# Minibinder substitutions against ribonuclease P protein

The target is the ribonuclease P protein component from Pseudomonadota.

Target sequence: MAPARHGLSKSLRLLAPRDFAAVMKHGLRSRDEYFSIAARPNGLGHARLGLAISRRAAAAAVTRNRLKRQVRESFRHMRNGLASVDLVVMAQPAAAHAPGEQLRASLNRHWERITKQCRESSFH

Starting minibinder: DNDDKLGLQVLAADIKRDPAKKTVRAKLRLRLDGKVQEFDTYGSEESMAFDPKENVAMPLIPDADGEELLVRIQEKDGKYSVDVFDTA

Structure prediction before any mutation:
Amino acid sequence: MAPARHGLSKSLRLLAPRDFAAVMKHGLRSRDEYFSIAARPNGLGHARLGLAISRRAAAAAVTRNRLKRQVRESFRHMRNGLASVDLVVMAQPAAAHAPGEQLRASLNRHWERITKQCRESSFH
Amino acid sequence: DNDDKLGLQVLAADIKRDPAKKTVRAKLRLRLDGKVQEFDTYGSEESMAFDPKENVAMPLIPDADGEELLVRIQEKDGKYSVDVFDTA
């Protein structure tokens, strides 16, 4: 029952460059003013999160840590409702100065869109 | 920006690929949050997420504190573009 701010277990994270590249190259996209998220079915029975918080988009370490914490916390709360997808979350420059409430609302809309998109893309 | 207030400054970058072996080597000298670190990473084109059309490599590299960074390195006409992403 570890708290969200200590991160996610390694089984819930993307850990390899090829996994990041596969999601970025072949994933379904969801984009708004704060985040760009790519998602790719993985077959693992659960979702995995990859963060890609650019140091050019958010130069200050405190800002990057805030964005990472917001994304991890949102993912953790929603992951049981997500499809079995690998996710890459990139922050847009506007996210660096956005209030936490707006970031959380944006992420929640992304999770909903991705779940719908993955269900509609399922092969039967 | 060399004065991006502790984020990223690229001091040196180089990509060398061996198309016959399908390998890529990336050498970097970066200032990360004020601290200079050097990296020399090597792998297959797949493990480096190399895109030959864009001449981009995207390895994961641990910094001196053990934090995993995703680094995107592109070479075009002898010039290098580098971006660094926090992944944890």
């Amino acid at each position: 029952m570890a708290p969200a701010r200590h991160g996610l277990s390694k089984s819930l994270r993307l850990l390899a460059p090829r996994d990041f590249a596969a999601v970025m190259k072949h994933g379904l996209r969801s984009r708004d003013e704060y985040f760009s998220i790519a998602a790719r079915p993985n077959g693992l029975g659960h979702a995995r999160l990859g963060l890609a918080i650019s140091r050019r988009a958010a130069a200050a370490a405190v800002t990057r840590n805030r964005l990472k914490r917001q994304v991890r916390e949102s993912f953790r709360h929603m992951r049981n409702g997500l499809a079995s997808v690998d996710l890459v979350v990139m922050a847009q420059p506007a996210a660096a100065h956005a209030p936490g409430e707006q970031l959380r609302a944006s992420l929640n809309r992304h999770w909903e869109r991705i779940t719908k998109q993955c269900r509609e893309s399922s092969f039967h | 920006d060399n004065d991006d207030k502790l984020g990223l400054q690229v001091l040196a970058a180089d990509i060398k690929r061996d198309p016959a072996k399908k390998t890529v080597r990336a050498k970097l000298r970066l200032r990360l949050d004020g601290k200079v670190q050097e990296f020399d990473t090597y792998g297959s084109e797949e493990s480096m997420a190399f895109d030959p059309k864009e001449n981009v490599a995207m390895p994961l590299i641990p910094d001196a504190d053990g934090e995993e960074l995703l680094v995107r390195i592109q070479e075009k006409d002898g010039k290098y573009s580098v971006d660094v992403f926090d992944t944890a």

All structures and binding effects here were computed with a model, not measured.

## E38D

E38D ranked level with the starting design, which remained the current lead. Neither acid at this binder strand position made steady contact with the target. Elsewhere, the binder's Asp83 lost its salt bridge to target Arg56 at no apparent cost.

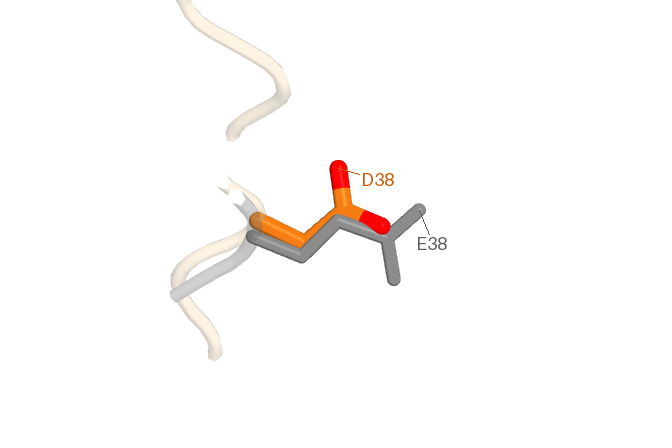
E38D, with no target residue near enough to draw; close-ups show old side chains in gray, new ones in orange and target residues in blue. In every panel, a dashed line is a polar contact in that particular model; a bond that most other predictions lack is treated as absent in the text.

## V82D

V82D was far inferior by the score, and the model could not place the binder reliably. Val82, in the binder's last strand, had hydrogen-bonded to target Arg56 through the backbone. Aspartate has the same backbone groups, so the trouble may have been its charge and poor fit in a strand.

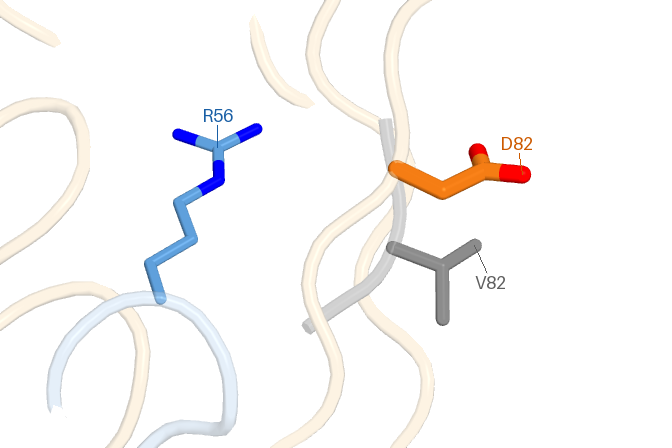
V82D beside target Arg56.

## D86I

With D86I, computed binding fell sharply. Isoleucine in the binder's tail kept the backbone hydrogen bond to target Ile53 and still lay against Arg64 and Lys68, but the salt bridges to those two and Arg55 vanished. This basic pocket apparently needed a negative charge as well as something to fill it.

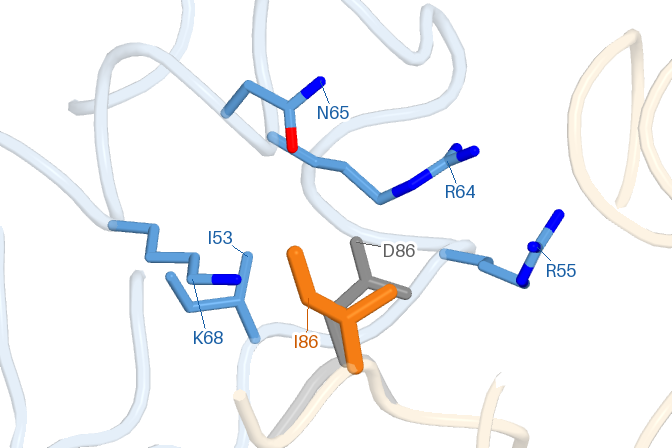
D86I with target Ile53, Arg55, Arg64 and Lys68.

## F85R

F85R ranked far lower and gave no dependable pose. The ring of Phe85, in the binder's last strand, had rested on target Ala52, Ile53 and Ser54. Arginine probably suited this largely nonpolar spot poorly, while adding positive charge near an already basic surface.

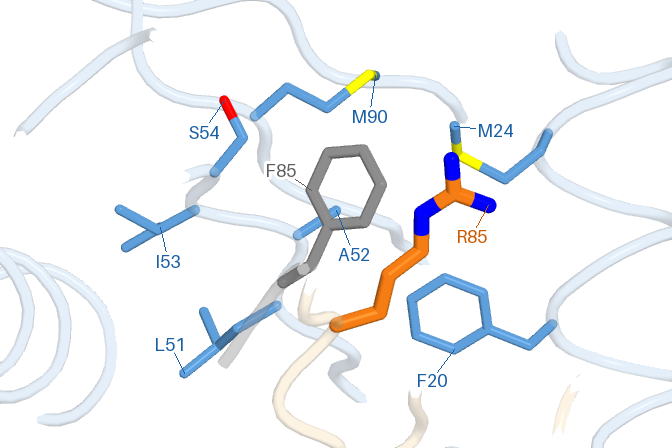
F85R with target Phe20, Met24, Ala52, Ile53 and Ser54.

## E46D

E46D strengthened the modelled interaction and became the current lead. The shorter acid in this binder loop kept the salt bridge to target Arg18 but no longer packed against it. The contacts offered no clear reason for the gain.

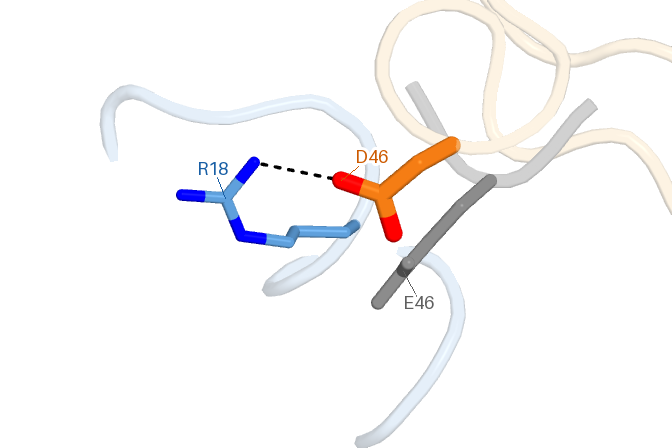
E46D beside target Arg18.

## R17Y/L60Y/A88Q

R17Y/L60Y/A88Q was superior by the score, and all three substitutions were carried forward. On the binder's fourth strand, Leu60 had touched target Ala16, Pro17 and Phe20. Tyr60 lay against Leu15 and Pro17 and added a hydrogen bond to the Leu15 backbone, a plausible benefit of a ring with a polar tip.

Binder Gln88 kept the terminal backbone hydrogen bond to target Arg72, and position 17 stayed out of contact. No single substitution could be credited.

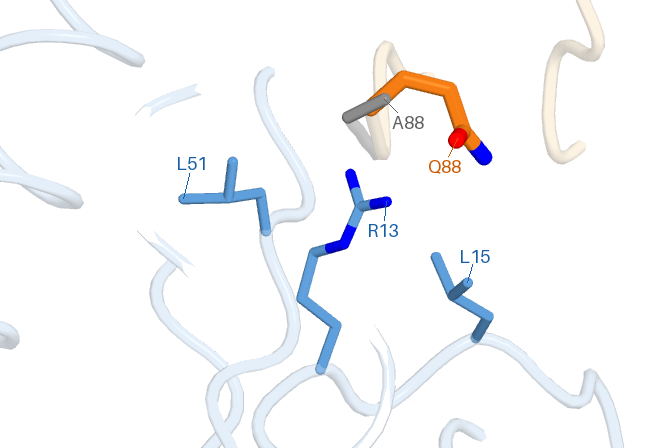
A88Q with target Arg13, Leu15 and Leu51.

## L6A/D33Y/D83S

Computed binding dropped steeply with L6A/D33Y/D83S. The binder's loop residue 33 traded its salt bridge with target Arg55 for packing there and hydrogen bonds to Arg64 and the Ala59 backbone. Binder Ser83 lost aspartate's hydrogen bond to target Ser54 and only grazed Arg56, while position 6 stayed peripheral. Removing two acids from a basic interface may have outweighed the new contacts.

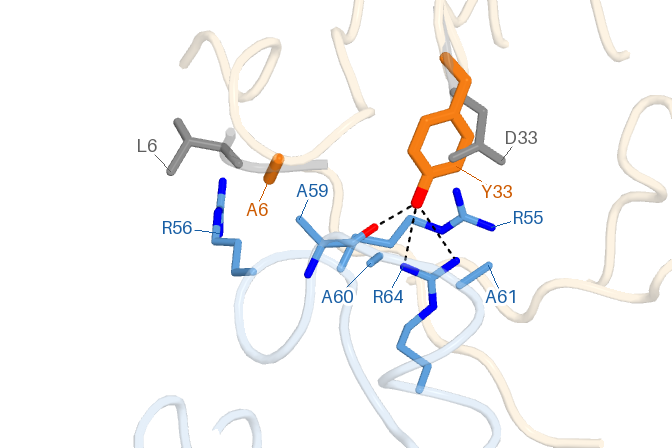
D33Y and L6A with target Arg55, Arg56, Ala59 and Arg64.

## L32I

L32I ranked far below the current lead. Leu32, on the binder's second strand, had packed against target Arg55, whereas isoleucine hardly reached it. Moving the branch closer to the backbone may have disturbed local packing, though the contact change was small for so large a drop.

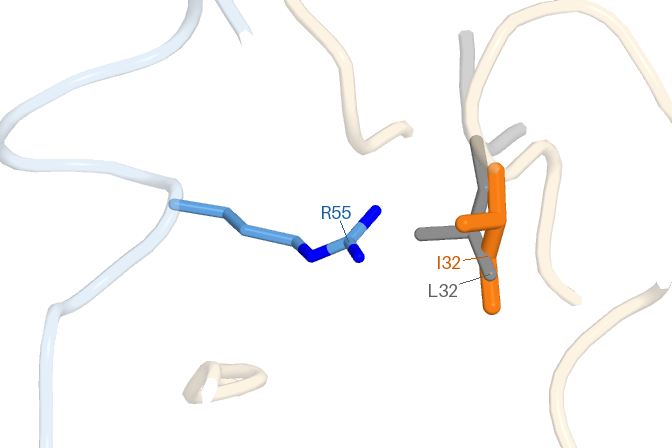
L32I beside target Arg55.

## V84N

V84N made the modelled interaction much weaker. Binder Val84 had paired backbone to backbone with target Arg55 and packed against it; asparagine merely brushed residues 53 to 55. Neighbouring binder Asp83 also lost its hold on target Ser54 and Arg56. Valine favors extended strands and probably kept this segment aligned.

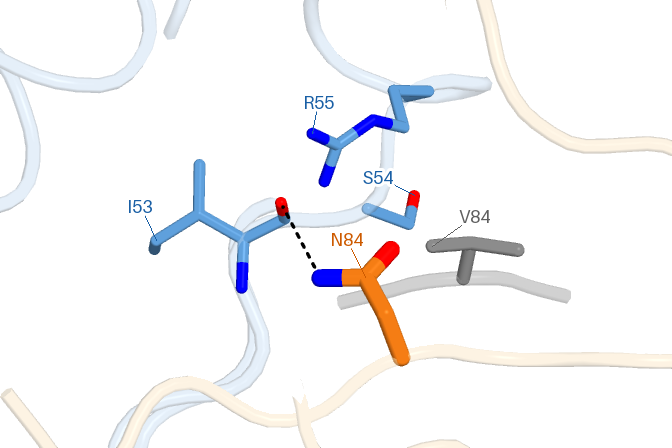
V84N with target Ile53, Ser54 and Arg55.

## L32M/L69A/L70R/D86K

L32M/L69A/L70R/D86K was far inferior by the score, with no trustworthy pose. Binder Leu32 and Leu69 had been near target Arg55, and Leu70 had covered Pro17 and Phe20. Arginine on that nonpolar patch and lysine replacing the acid that bridged target Arg64 and Lys68 were both likely liabilities, though their effects could not be separated.

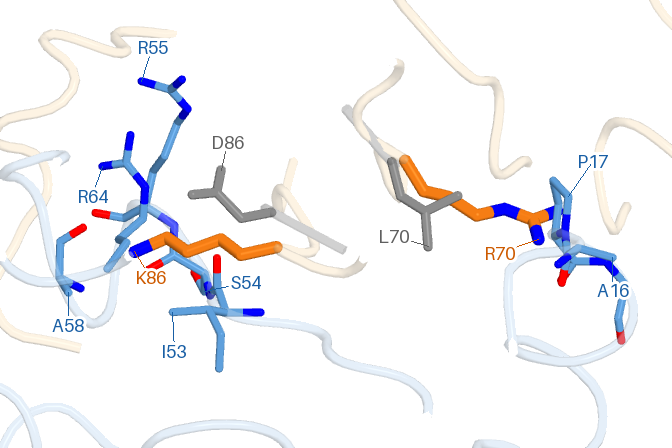
D86K and L70R laid onto the earlier pose, with target Pro17, Arg18, Ile53, Arg55 and Arg64.

## D46E/K53E/P59F/D65P

Computed binding went up with D46E/K53E/P59F/D65P, which became the current lead. Binder position 46 returned to glutamate and still paired with target Arg18. Binder Glu53 and Phe59 came just within reach of target Lys25 and Pro17, respectively, while Pro65 made no steady contact.

Other binder residues shifted: Asp63 gained a salt bridge to target Arg55, Ala49 met Arg18 and Met58 met Phe20, although Leu32 eased off Arg55. The benefit may have been indirect, through loop and strand geometry or a more negative charge near Lys25.

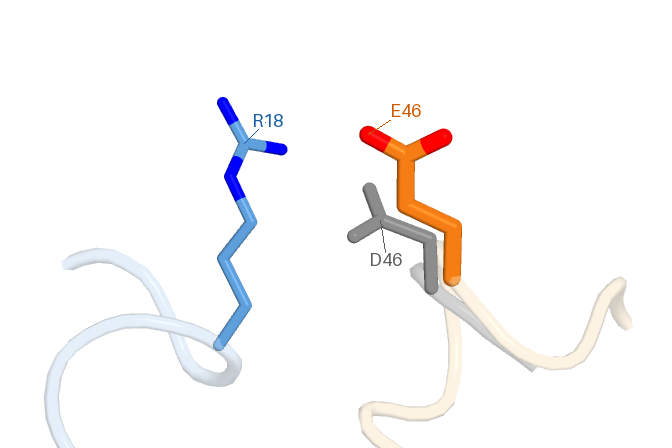
D46E beside target Arg18.

## L8V/Y60L/F85M/Q88F

L8V/Y60L/F85M/Q88F ranked lower than the current lead. Binder residue 8 moved from target Arg56 to Arg55, and Met85 kept phenylalanine's partners. Binder Leu60 retained target Pro17 but lost Leu15, hydrogen bond included. At the binder's tip, Phe88 gave up hydrogen bonds to target Arg13 and Arg72 for broad packing that took in Leu8, Leu49 and Leu51. The added nonpolar surface seemingly did not repay the losses.

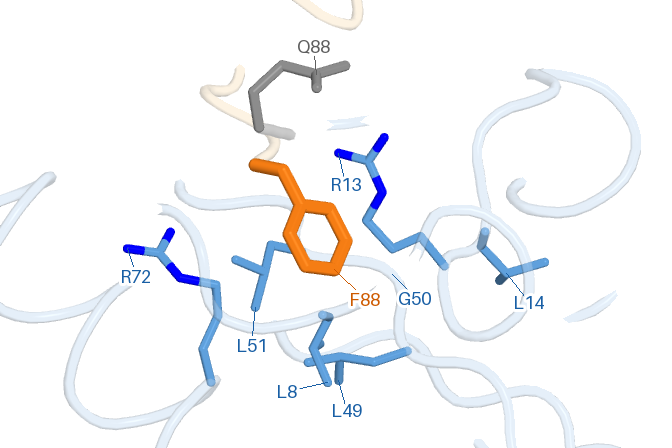
Q88F with target Leu8, Arg13, Leu49, Leu51 and Arg72.

## K5R/L6I/L69K/Q88R

K5R/L6I/L69K/Q88R was expected to hurt binding badly. Leu69, on the binder's fifth strand, had packed against target Arg55; lysine instead put a positive charge near Arg64. Binder Arg88 exchanged hydrogen bonds with target Arg13 and Arg72 for Leu15 packing and a backbone bond to Lys68. Binder Ile6 gained contact with target Arg55 and Arg56, and Arg5 stayed marginal. Charge repulsion was a likely contributor.

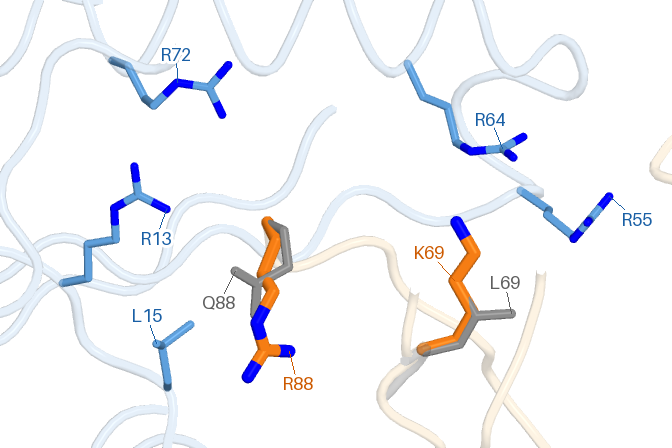
Q88R and L69K with target Arg13, Leu15, Arg55, Arg64 and Arg72.

## D4W/V82Q/D86K

The modelled interaction was far weaker with D4W/V82Q/D86K, and the binder's position was uncertain. Binder Asp4 had made no steady contact, but the other two sites had held target Arg56 and the Arg55, Arg64 and Lys68 cluster. Both had already proved sensitive to single substitutions, so either could have accounted for the drop.

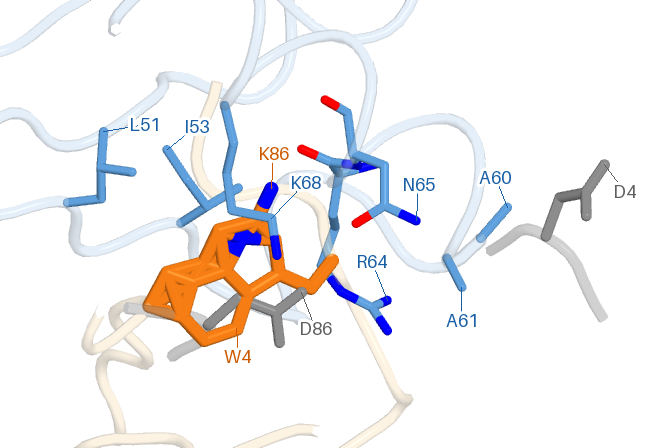
D86K and D4W laid onto the earlier pose, with target Ile53, Ala60, Ala61, Arg64 and Lys68.

## L32I/L70F/D86E

L32I/L70F/D86E was inferior by the score. Binder Glu86 kept all three salt bridges, Phe70 still covered target Pro17 and Phe20, and residue 32 skimmed Arg55 as before. Binder Asp83, however, lost its hydrogen bond to target Ser54. The contacts explained little, though L32I had been costly alone in an earlier lead.

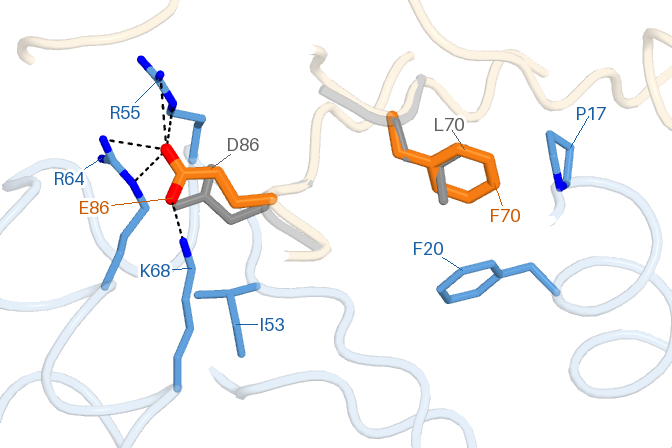
D86E and L70F with target Pro17, Phe20, Arg55, Arg64 and Lys68.

## F59P/Y60L/Q88A

Restoring three starting residues with F59P/Y60L/Q88A sent computed binding down sharply. The pose shifted: binder Pro59 settled on target Pro17, Leu60 had no steady contact, and Ala88 bonded through the backbone to Lys68 in place of Arg13 and Arg72. Binder Asp51 also lost its salt bridge to target Lys25. This supported the value of Phe59, Tyr60 and Gln88 as a group.

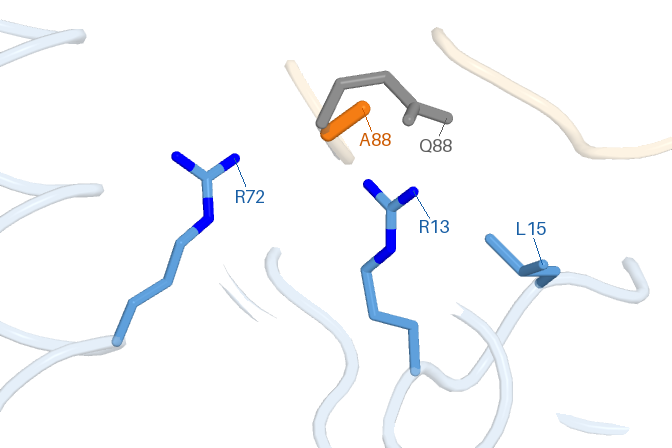
Q88A with target Arg13, Leu15 and Arg72.

## E46Q

E46Q left computed binding essentially unchanged and was not carried forward. The neutral amide in the binder loop lost the salt bridge to target Arg18 and found no other steady partner. That ion pair apparently contributed little in this lead, perhaps because it was exposed to water.

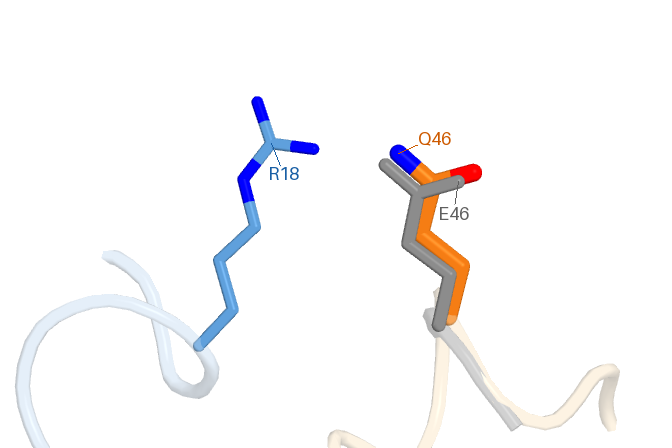
E46Q beside target Arg18.

## D51Y/F59M/L70H/T87V

D51Y/F59M/L70H/T87V ranked much lower. Binder Tyr51 replaced the salt bridge to target Lys25 with packing on Met24 and Lys25, and Val87 added Ala52 to its Phe20 contact. Binder Met59 and His70 both lost touch with target Pro17, as did Ala49. Uncovering that nonpolar patch may have mattered alongside the lost charge.

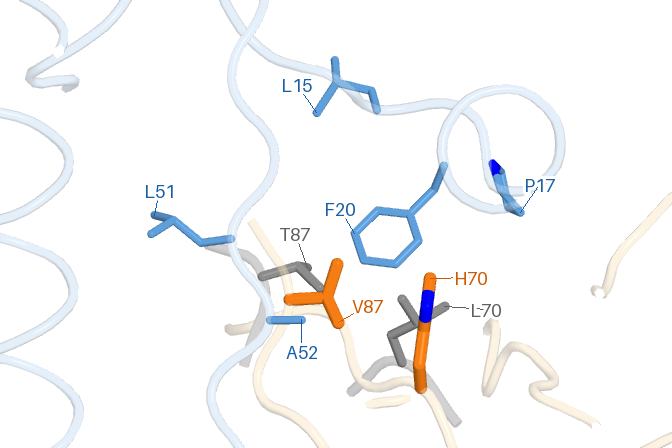
T87V and L70H with target Leu15, Pro17, Phe20 and Ala52.

## E46R/D83N/F85Y/D86P

E46R/D83N/F85Y/D86P greatly weakened the modelled interaction and moved the binder. Its Arg46 and Asn83 made no steady contact, and Tyr85 left target residues 52 to 54, only glancing Met24. Binder Pro86 touched target Ser54 but, lacking both an amide hydrogen and a charge, lost the Ile53 backbone bond and three salt bridges. Binder Glu67 picked up target Arg64 and Lys68, evidently without making up the difference.

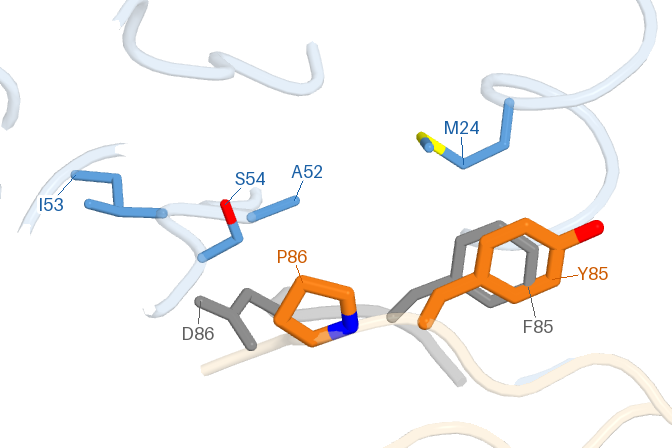
D86P and F85Y with target Met24, Ala52, Ile53 and Ser54, the old binder laid onto the new pose.

## What this target wants from a binder

The best design was the one produced by D46E/K53E/P59F/D65P. It ranked far above the start, had a confidently predicted interface, and differed overall by R17Y/K53E/P59F/L60Y/D65P/A88Q.

Final minibinder: DNDDKLGLQVLAADIKYDPAKKTVRAKLRLRLDGKVQEFDTYGSEESMAFDPEENVAMFYIPDAPGEELLVRIQEKDGKYSVDVFDTQ

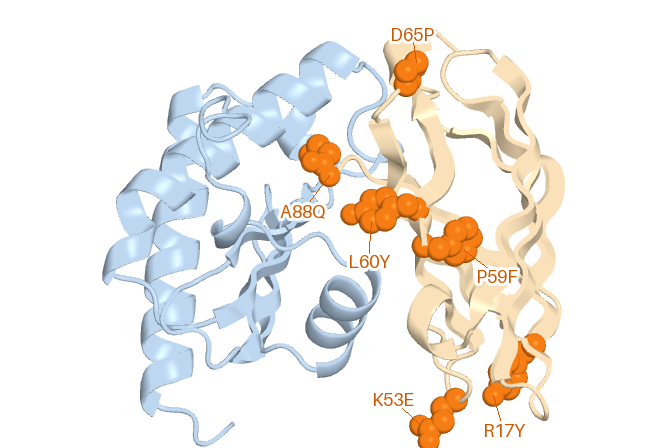
The final complex, with the target in pale blue, the binder in pale orange and side chains that differ from the start as orange spheres.

The predictions favored a binder whose last strand and tail ran along target residues 52 to 56. Single substitutions marked four positions there: valines at 82 and 84, probably to support backbone hydrogen bonds; phenylalanine at 85, against target Ala52, Ile53 and Ser54; and aspartate at 86, among Arg55, Arg64 and Lys68. Leucine was also preferred to isoleucine at binder position 32.

Evidence from combined substitutions was less direct. It favored nonpolar binder residues such as Leu70 over target Pro17 and Phe20, with Met58 alongside, and hydrogen bonds from Tyr60 to the target's Leu15 backbone and from Gln88 to Arg13 and Arg72. Binder aspartates 33, 51, 63 and 83 complemented the basic surface, whereas the charge at 46 appeared dispensable.

The model disfavored added positive charge near the target's arginines, polar replacements for the two valines, and loss of the acid at binder position 86. Designs that traded salt bridges or hydrogen bonds for broader packing also ranked lower.